Target, an ABM domain-containing protein from bacteria: MAVTLRYVFSIPTAKEGEFTKWLHEEKASLNEQPGLIGGKVYKSIQADSKFNFINVAIWESEEQYRQAYEKHVPRAKARLVELGAEITRGSYQVALEY
Starting binder, an 84-residue minibinder: GVDFKKVKFTKEQKQQLRKAIIAAYRGMEKNGIDADDAEAFFNAAVQEIAKANPKLAKLLKEGGKKHSPLEILMHIFANLGVDQ

Predicted starting complex, target first:
């Protein structure tokens, strides 16, 4: 069953450029992952937003997402630590569509 | 033993772990060692933390007797705020 993955990022303002560059580098790897249907990264348009980036991605199954996630975690997490990032993530199913 | 997945680090320990993670990562990239190699990363991080906090390094090594390197790294990352 398809699942929606949400990542909410707090990226220090001084590091947004480096974070954006990293996102473009990760896009190529993400597009090769089995089961990724598609995703978007949104940047906040509010000044002072603590959580300034959100990733929403749809996967064919939670299992395919988990396999992709576990394969690349140490490098990606180390880079995010280096950037001073704070992240929450979750997985969801559609509860209401309108 | 203590359930390592339930261990919470102090603010000082988190600061030391953050510096150790960054140093381990940069050292691995400099030497051409794959940063996705969880065992290599864990060992490098333990060596770095031992410089600032030998007791914390010992705690991490004891955790390694019951948990995989990846499990311990994931717990560290969660405490550092990048896997919540």
């Amino acid at each position: 069953m398809a699942v929606t993955l949400r990542y909410v990022f707090s990226i220090p303002t001084a590091k947004e450029g480096e974070f954006t560059k990293w996102l473009h580098e990760e896009k190529a790897s993400l597009n090769e992952q089995p089961g990724l249907i598609g995703g978007k990264v949104y940047k906040s348009i509010q000044a002072d937003s603590k959580f300034n980036f959100i990733n929403v991605a749809i996967w064919e199954s939670e299992e395919q997402y988990r396999q992709a996630y576990e394969k690349h975690v140490p490098r990606a997490k180390a880079r995010l630590v280096e950037l001073g990032a704070e992240i929450t993530r979750g997985s969801y199913q559609v509860a209401l569509e309108y | 033993g203590v359930d390592f997945k339930k261990v919470k680090f102090t603010k000082e320990q988190k600061q030391q772990l953050r510096k150790a993670i960054i140093a381990a990562y940069r050292g691995m990239e400099k030497n051409g060692i794959d940063a996705d190699d969880a065992e290599a990363f864990f060992n490098a991080a333990v060596q770095e933390i031992a410089k600032a906090n030998p007791k914390l390094a010992k705690l991490l090594k004891e955790g390694g007797k019951k948990h995989s390197p990846l499990e311990i790294l994931m717990h560290i990352f969660a405490n550092l705020g990048v896997d919540q």

The site is mostly one face of a target helix running from Tyr69 to Glu82, plus the turn at Ala85 and the strand from Glu86 to Arg89. It mixes greasy patches (Val73, Pro74, Ala78, Val81) with charged residues (Lys77, Arg75, Glu82, Arg89) and one useful aromatic, Tyr69. All the structures and binding outcomes here came from a structure prediction model; none was measured in a lab.

In the starting model, the binder's helix 1 ran along the target helix. Its Ile21, Ile22 and Tyr25 covered target Ala78, Val81 and Glu82, while its Arg26 paired with target Glu82. Binder residues Glu29, Asp34 and Asp36 surrounded target Arg75 with negative charge. Helix 4 added Leu70, Met74 and Phe77, and the C-terminal tail, residues 81 to 84, lay against target Lys77 and the strand. Each variant below was built on the template, meaning the best design up to that point.

The first variant put leucine in place of Glu29 and valine in place of Phe77. Glu29, on helix 1, made a salt bridge with target Arg75; Phe77, on helix 4, packed against target Pro74, Lys77 and Val81. The pair was predicted to impair binding severely, so the template stayed as it was. Leu29 made no steady contact, and Val77 kept Lys77 and Val81 but lost Pro74. A lost charge pair and a smaller side chain probably both hurt, though the variant can't separate them.

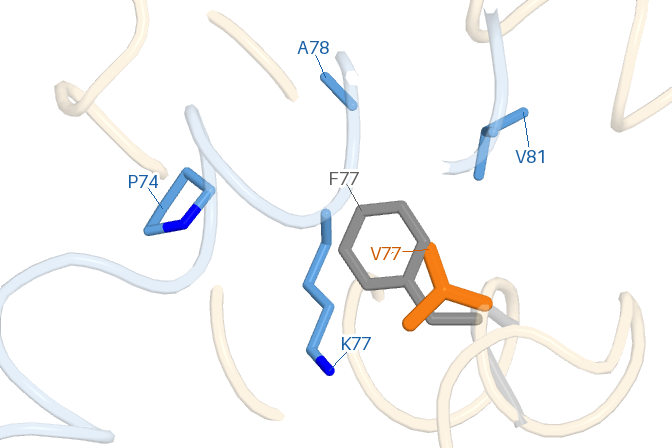
Valine in place of the binder's Phe77, near target Pro74, Lys77, Ala78 and Val81; the old side chain is gray, the new one orange and the target's residues blue. These views use one predicted model apiece and draw its polar contacts as dashes; only those that persist from model to model count as bonds in the text.

Next came arginine in place of Ala38 and asparagine in place of Leu70. Ala38, on helix 2, only grazed target Pro74, while Leu70, on helix 4, packed against that same proline. Together the substitutions were predicted to be tolerated, with no real change in rank, and the template was kept. The Arg38 side chain hydrogen-bonded to the backbone of target Glu70 and packed on Pro74, whereas Asn70 touched nothing steadily. The new arginine contacts may have offset the lost leucine packing.

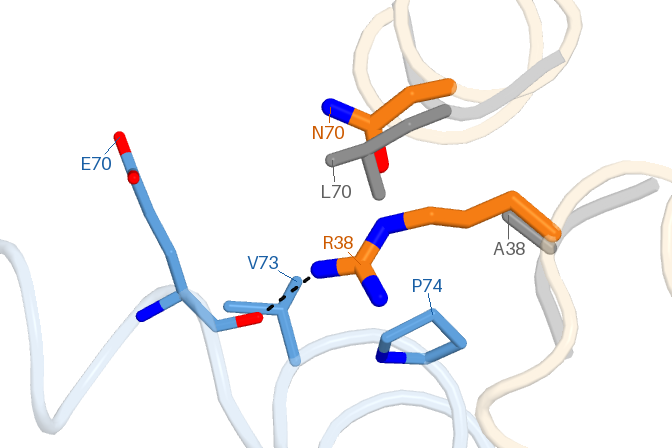
Arginine in place of Ala38 and asparagine in place of Leu70 on the binder, with target Glu70, Val73 and Pro74.

Another variant carried glutamate in place of Lys55 and leucine in place of Val82. Lys55, on helix 3, had no steady target contact. Val82, in the C-terminal tail, packed on target Lys77, Leu80, Val81 and Ala85, and its backbone hydrogen-bonded to Lys77. This pair was predicted to be harmless but no better, so the template didn't move. Glu55 still touched nothing. Leu82 reached target Ile87 but lost Val81 and the backbone hydrogen bond, so the larger side chain's gain was plausibly cancelled.

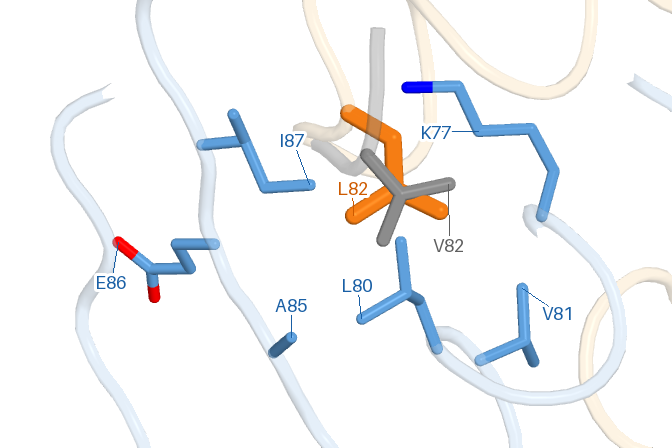
Leucine in place of the binder's Val82, with target Lys77, Leu80, Val81, Ala85, Glu86 and Ile87.

Then leucine went in place of Ala35, a loop residue packed against target Arg75. Predicted binding was about level with the template, which was retained. Leu35 still packed on Arg75, but the salt bridges from the binder's Glu29 and Asp34 to that arginine disappeared, while Asp36 gained a hydrogen bond to target His72. Extra grease beside a charged group probably bought little.

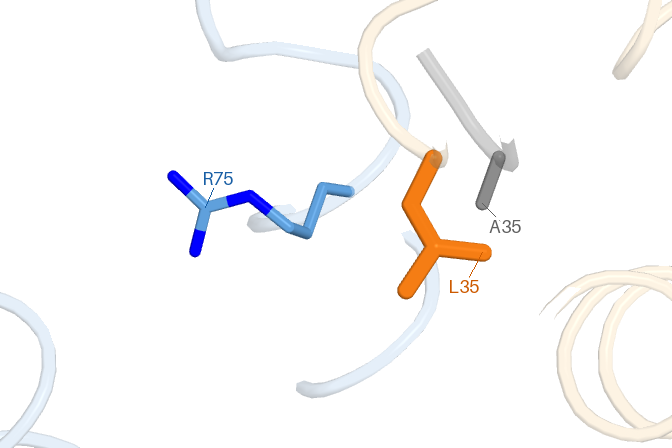
Leucine in place of the binder's Ala35, beside target Arg75.

Tyrosine in place of Phe41 was combined with alanine in place of Phe77. Phe41, on helix 2, packed on target Pro74 and Ala78; Phe77 still covered Pro74, Lys77 and Val81. The variant ranked far worse in predicted binding and was dropped. The model gave no trustworthy placement, so there are no new contacts to read. Cutting Phe77 down to a methyl group likely removed much of the greasy cover, but Tyr41 may have contributed too.

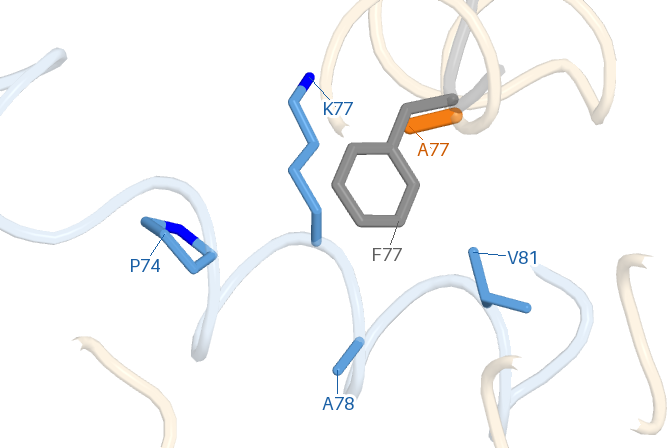
Alanine in place of the binder's Phe77, with target Pro74, Lys77, Ala78 and Val81.

Histidine in place of Asp83 was tried alone. This tail aspartate formed salt bridges with target Lys77 and Arg89 and hydrogen-bonded to target Tyr69. The substitution was predicted to be damaging, and the template stayed put. His83 kept only a hydrogen bond from its backbone to Lys77. Losing a negative charge between two positive target residues is the likely cause.

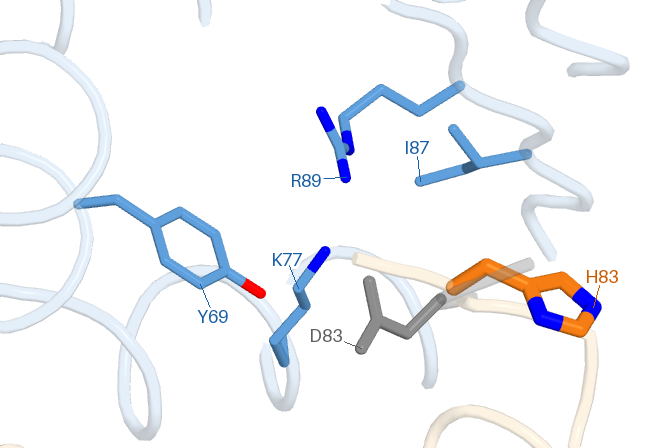
Histidine in place of the binder's Asp83, with target Tyr69, Lys77, Ile87 and Arg89.

Methionine in place of Arg18 and glutamine in place of Phe77 came as a pair. Arg18, on helix 1, packed on target Val81 and hydrogen-bonded to its backbone; Phe77 had the same packing role as before. Together they were predicted to destabilize the complex strongly, and neither was carried forward. Again no reliable pose emerged. Putting a polar amide where an aromatic ring met greasy target residues probably hurt, but the Arg18 change can't be cleared.

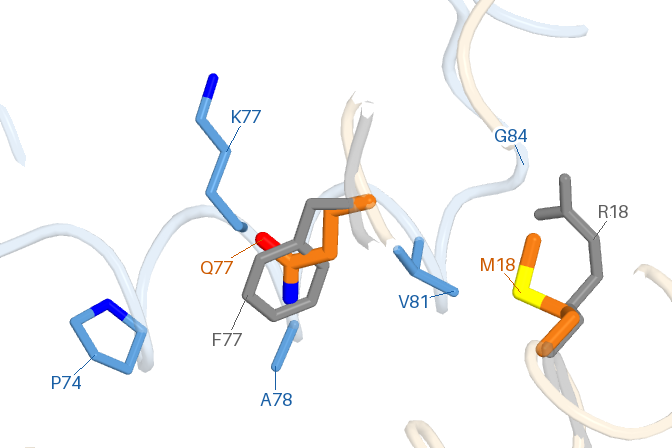
Glutamine in place of Phe77 and methionine in place of Arg18, laid onto the earlier design's pose, with target Pro74, Lys77, Ala78, Val81 and Gly84.

Leucine in place of Val82 returned, now with asparagine in place of Gln84. Val82 had the contacts described earlier, and Gln84 shared a backbone-to-backbone hydrogen bond with target Ile87. This pair was predicted to improve binding and became the new template. Leu82 kept all of valine's contacts and added target Glu86 and Ile87. The Asn84 side chain hydrogen-bonded to target Tyr69, and its backbone to Arg89. Wider greasy cover plus a new polar contact fits the gain, but since Leu82 with a different partner had been neutral, the credit belongs to the combination.

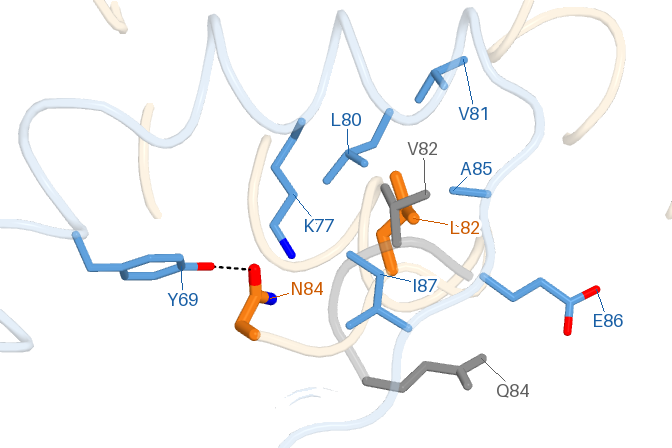
Leucine in place of Val82 and asparagine in place of Gln84 on the binder, with target Tyr69, Lys77, Leu80, Val81, Ala85, Glu86 and Ile87.

On that template, threonine was placed at Leu82, which was packing on target Lys77, Leu80, Val81, Ala85, Glu86 and Ile87. This single substitution ranked far worse in predicted binding, so Leu82 stayed. Thr82 kept its backbone hydrogen bond to Lys77 but packed only on Val81. A shorter, more polar side chain probably couldn't cover the surface that leucine had.

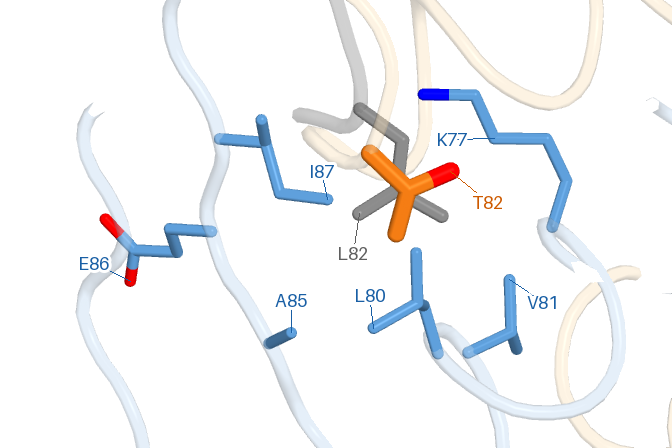
Threonine in place of the binder's Leu82, with target Lys77, Leu80, Val81, Ala85, Glu86 and Ile87.

The following variant had methionine in place of Phe41 and tryptophan in place of Phe77. Phe41 packed on target Pro74 and Ala78, and Phe77 now sat on Val73, Lys77 and Val81. The pair was predicted to be advantageous, and both substitutions entered the template. Met41 made only glancing contact with its old neighbors, while Trp77 packed on Val73, Pro74 and Lys77. The larger aromatic surface is a reasonable explanation, though Met41 was never tested apart from it.

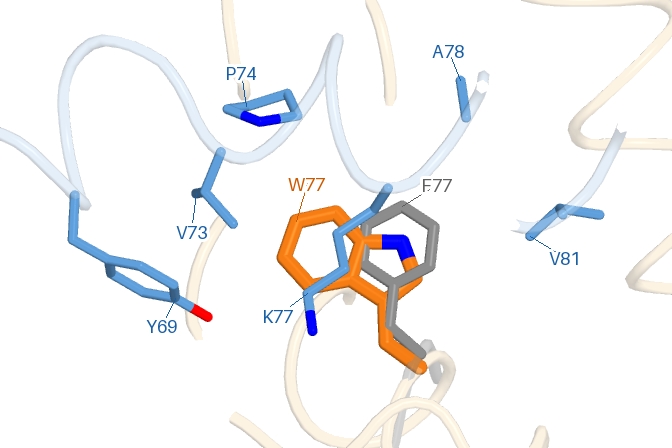
Tryptophan in place of the binder's Phe77, with target Tyr69, Val73, Pro74, Lys77, Ala78 and Val81.

Arginine in place of Leu70 was then paired with glutamine in place of Leu82. Leu70 packed on target Glu70, and Leu82 spanned target Lys77, Leu80, Ala85, Glu86 and Ile87. The model predicted a large loss of binding, and the template was unchanged. No dependable pose was available. Polar glutamine is a poor match for that greasy strip, in line with the threonine result, but Arg70 may share the blame.

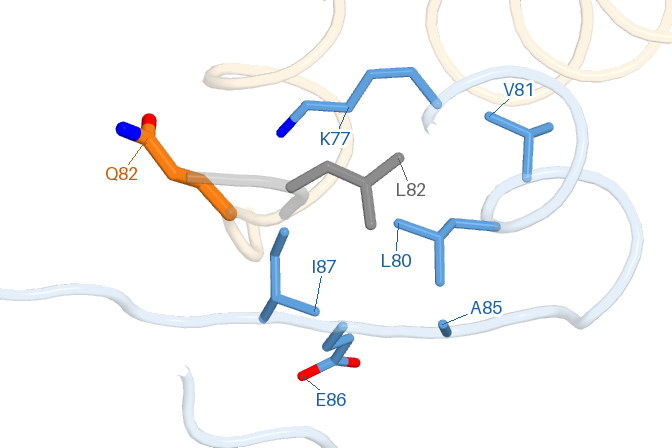
Glutamine in place of the binder's Leu82, laid onto the earlier design's pose, with target Lys77, Leu80, Val81, Ala85, Glu86 and Ile87.

Aspartate in place of Ala35 came with glutamate in place of Ala38. Ala35 packed on target Arg75 and shared a backbone-to-backbone hydrogen bond with it; Ala38 barely reached Pro74. The double substitution was predicted to be highly damaging and was discarded. Asp35 still packed on Arg75 and Glu38 packed on Pro74, yet the salt bridges from Glu29 and Asp34 to Arg75 were gone. Those bridges had also vanished in the neutral Leu35 variant, so their loss isn't enough to explain this. Crowding more negative charge into an already acidic patch may be part of it.

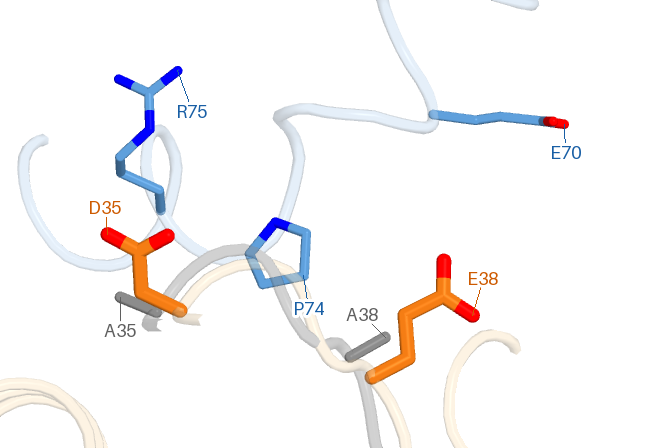
Aspartate in place of Ala35 and glutamate in place of Ala38 on the binder, with target Glu70, Pro74 and Arg75.

Aspartate in place of Met74 tested helix 4 where the methionine just brushed target Tyr69. It ranked worse in predicted binding, and Met74 was kept. Asp74 did gain a hydrogen bond to Tyr69, but contacts elsewhere slipped, including the hydrogen bond from the binder's Asp83 side chain to the backbone of target Arg89. The short side chain perhaps gained too little to pay for those losses.

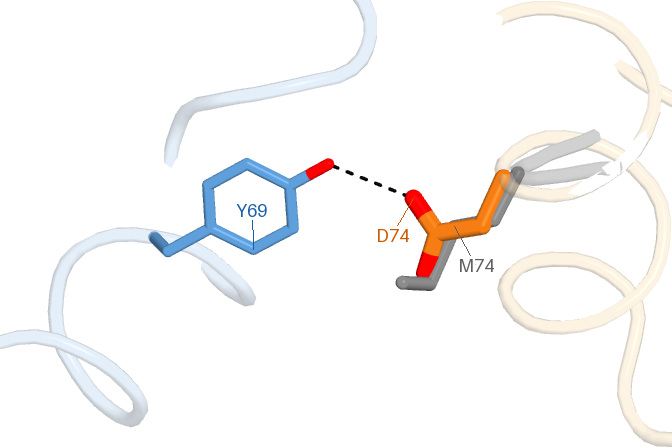
Aspartate in place of the binder's Met74, with target Tyr69.

Phenylalanine in place of Ile22 changed a helix 1 residue that packed on target Val81 and Glu82. The substitution was predicted to be harmful, so isoleucine remained. Phe22 held on to Glu82 but lost Val81. The bulkier ring probably fit this spot less well.

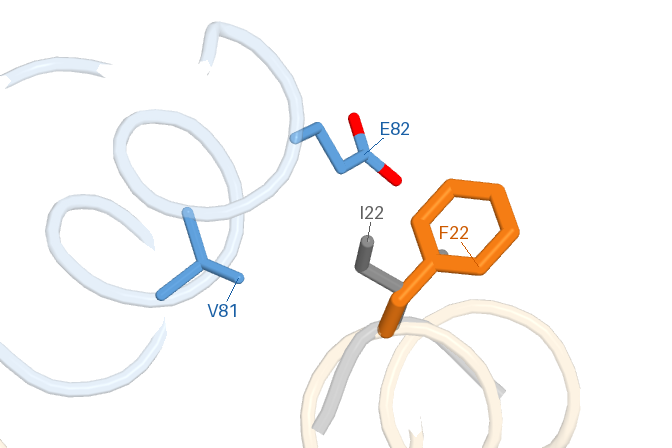
Phenylalanine in place of the binder's Ile22, with target Val81 and Glu82.

Serine in place of Asp36 altered a loop residue that packed on target Lys71 and His72, formed a salt bridge with Arg75 and hydrogen-bonded to that arginine's backbone. Predicted binding hardly moved, and the template kept its aspartate. The Ser36 side chain hydrogen-bonded to the backbone of His72 and Arg75 and still packed on His72. Those hydrogen bonds may have made up for the missing charge.

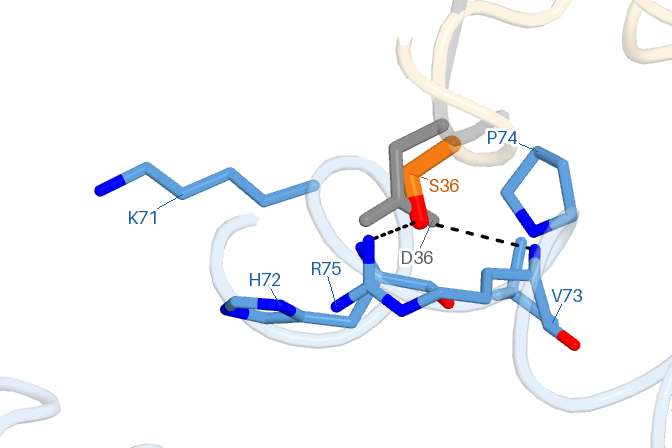
Serine in place of the binder's Asp36, with target Lys71, His72, Val73, Pro74 and Arg75.

Threonine in place of Asp36 was joined by tyrosine in place of Asn84. Asp36 had the contacts just listed; Asn84 hydrogen-bonded to target Tyr69 through its side chain and to Arg89 through its backbone. The combination was predicted to impair binding badly, and neither substitution was kept. Without a credible pose, the contacts can't explain why. Tyr84 is much bulkier than asparagine and may have been the problem, but that is only a suspicion.

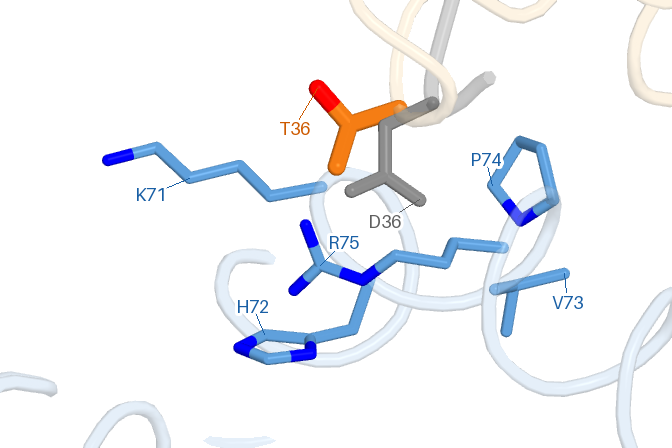
Threonine in place of the binder's Asp36, with target Lys71, His72, Val73, Pro74 and Arg75.

Lysine in place of Arg18 was combined with glutamate in place of Ile22. Arg18 packed on target Val81, and Ile22 on Val81 and Glu82. The pair was predicted to be tolerated, with no clear gain, so the template stood. Lys18 and Glu22 preserved those same contacts, which probably explains the level result.

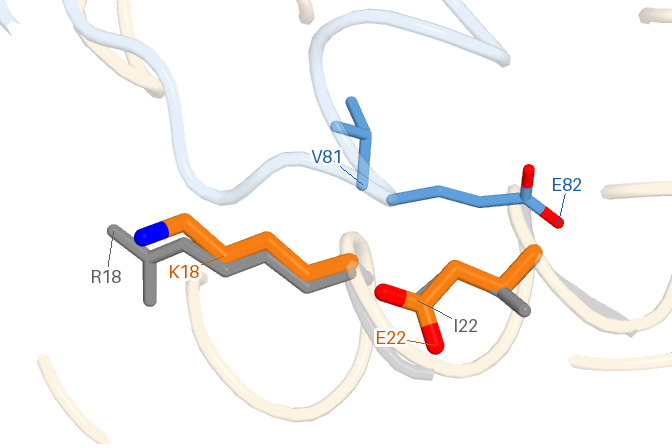
Glutamate in place of Ile22 and lysine in place of Arg18 on the binder, with target Val81 and Glu82.

Glutamate in place of Met74 revisited the helix 4 position that only brushed target Tyr69. Alone, it was predicted to stabilize the complex, and it joined the template. Glu74 both hydrogen-bonded to Tyr69 and packed against it. Being longer than aspartate, it could probably reach the ring more fully.

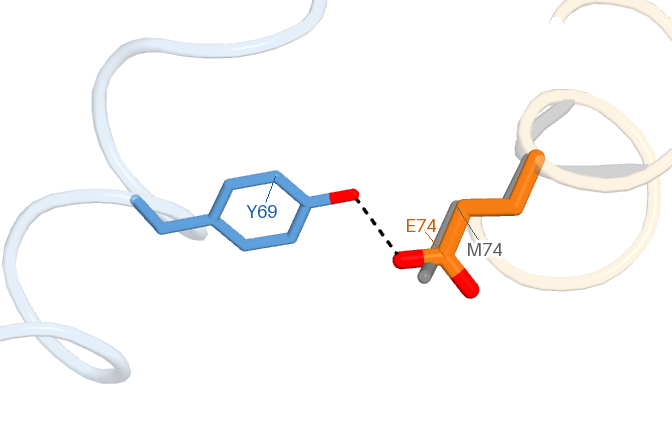
Glutamate in place of the binder's Met74, with target Tyr69.

That variant was the best overall, with Met41, Glu74, Trp77, Leu82 and Asn84 replacing the starting residues. It ranked far better than the starting design in predicted binding, and its interface was modelled with confidence.

Best design: GVDFKKVKFTKEQKQQLRKAIIAAYRGMEKNGIDADDAEAMFNAAVQEIAKANPKLAKLLKEGGKKHSPLEILEHIWANLGLDN

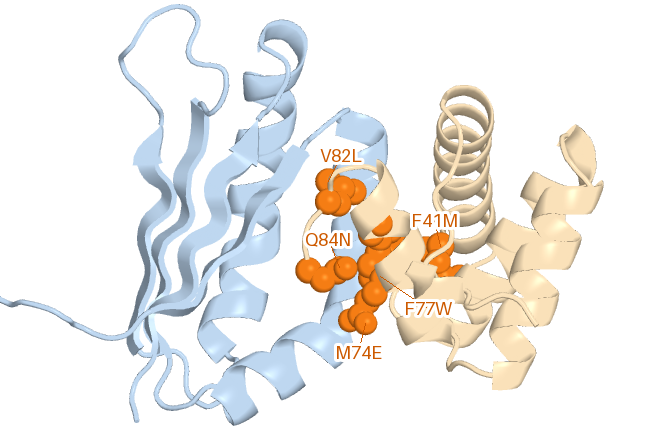
The whole final complex, with the target in pale blue, the binder in pale orange, and the side chains that differ from the start shown as orange spheres.

So what does this target want from a binder? The predictions favor a large aromatic at position 77, over target Val73, Pro74 and Lys77. Tryptophan was in a winning pair, while valine, alanine and glutamine all appeared in pairs that lost heavily. None was tested alone, so treat this as a strong hint. At position 82 they favor leucine, which spans target Lys77 through Ile87. Threonine alone was very costly there, and glutamine failed in company.

Around target Tyr69, glutamate at 74 has the clearest support, because it helped by itself where the shorter aspartate hurt. Asparagine at 84 looks good alongside Leu82; a bulky tyrosine there is suspect. Keep the negative charge at 83, facing target Lys77 and Arg89.

On helix 1, position 22 accepted isoleucine or, paired with Lys18, glutamate, but not phenylalanine. Position 18 seems to want a long, positively charged side chain against target Val81. Near target Arg75, keeping Glu29 is prudent, though its loss was never tested alone. Position 36 can be aspartate or serine, and leucine at 35 gained nothing. Be wary of adding still more acid at 35 and 38.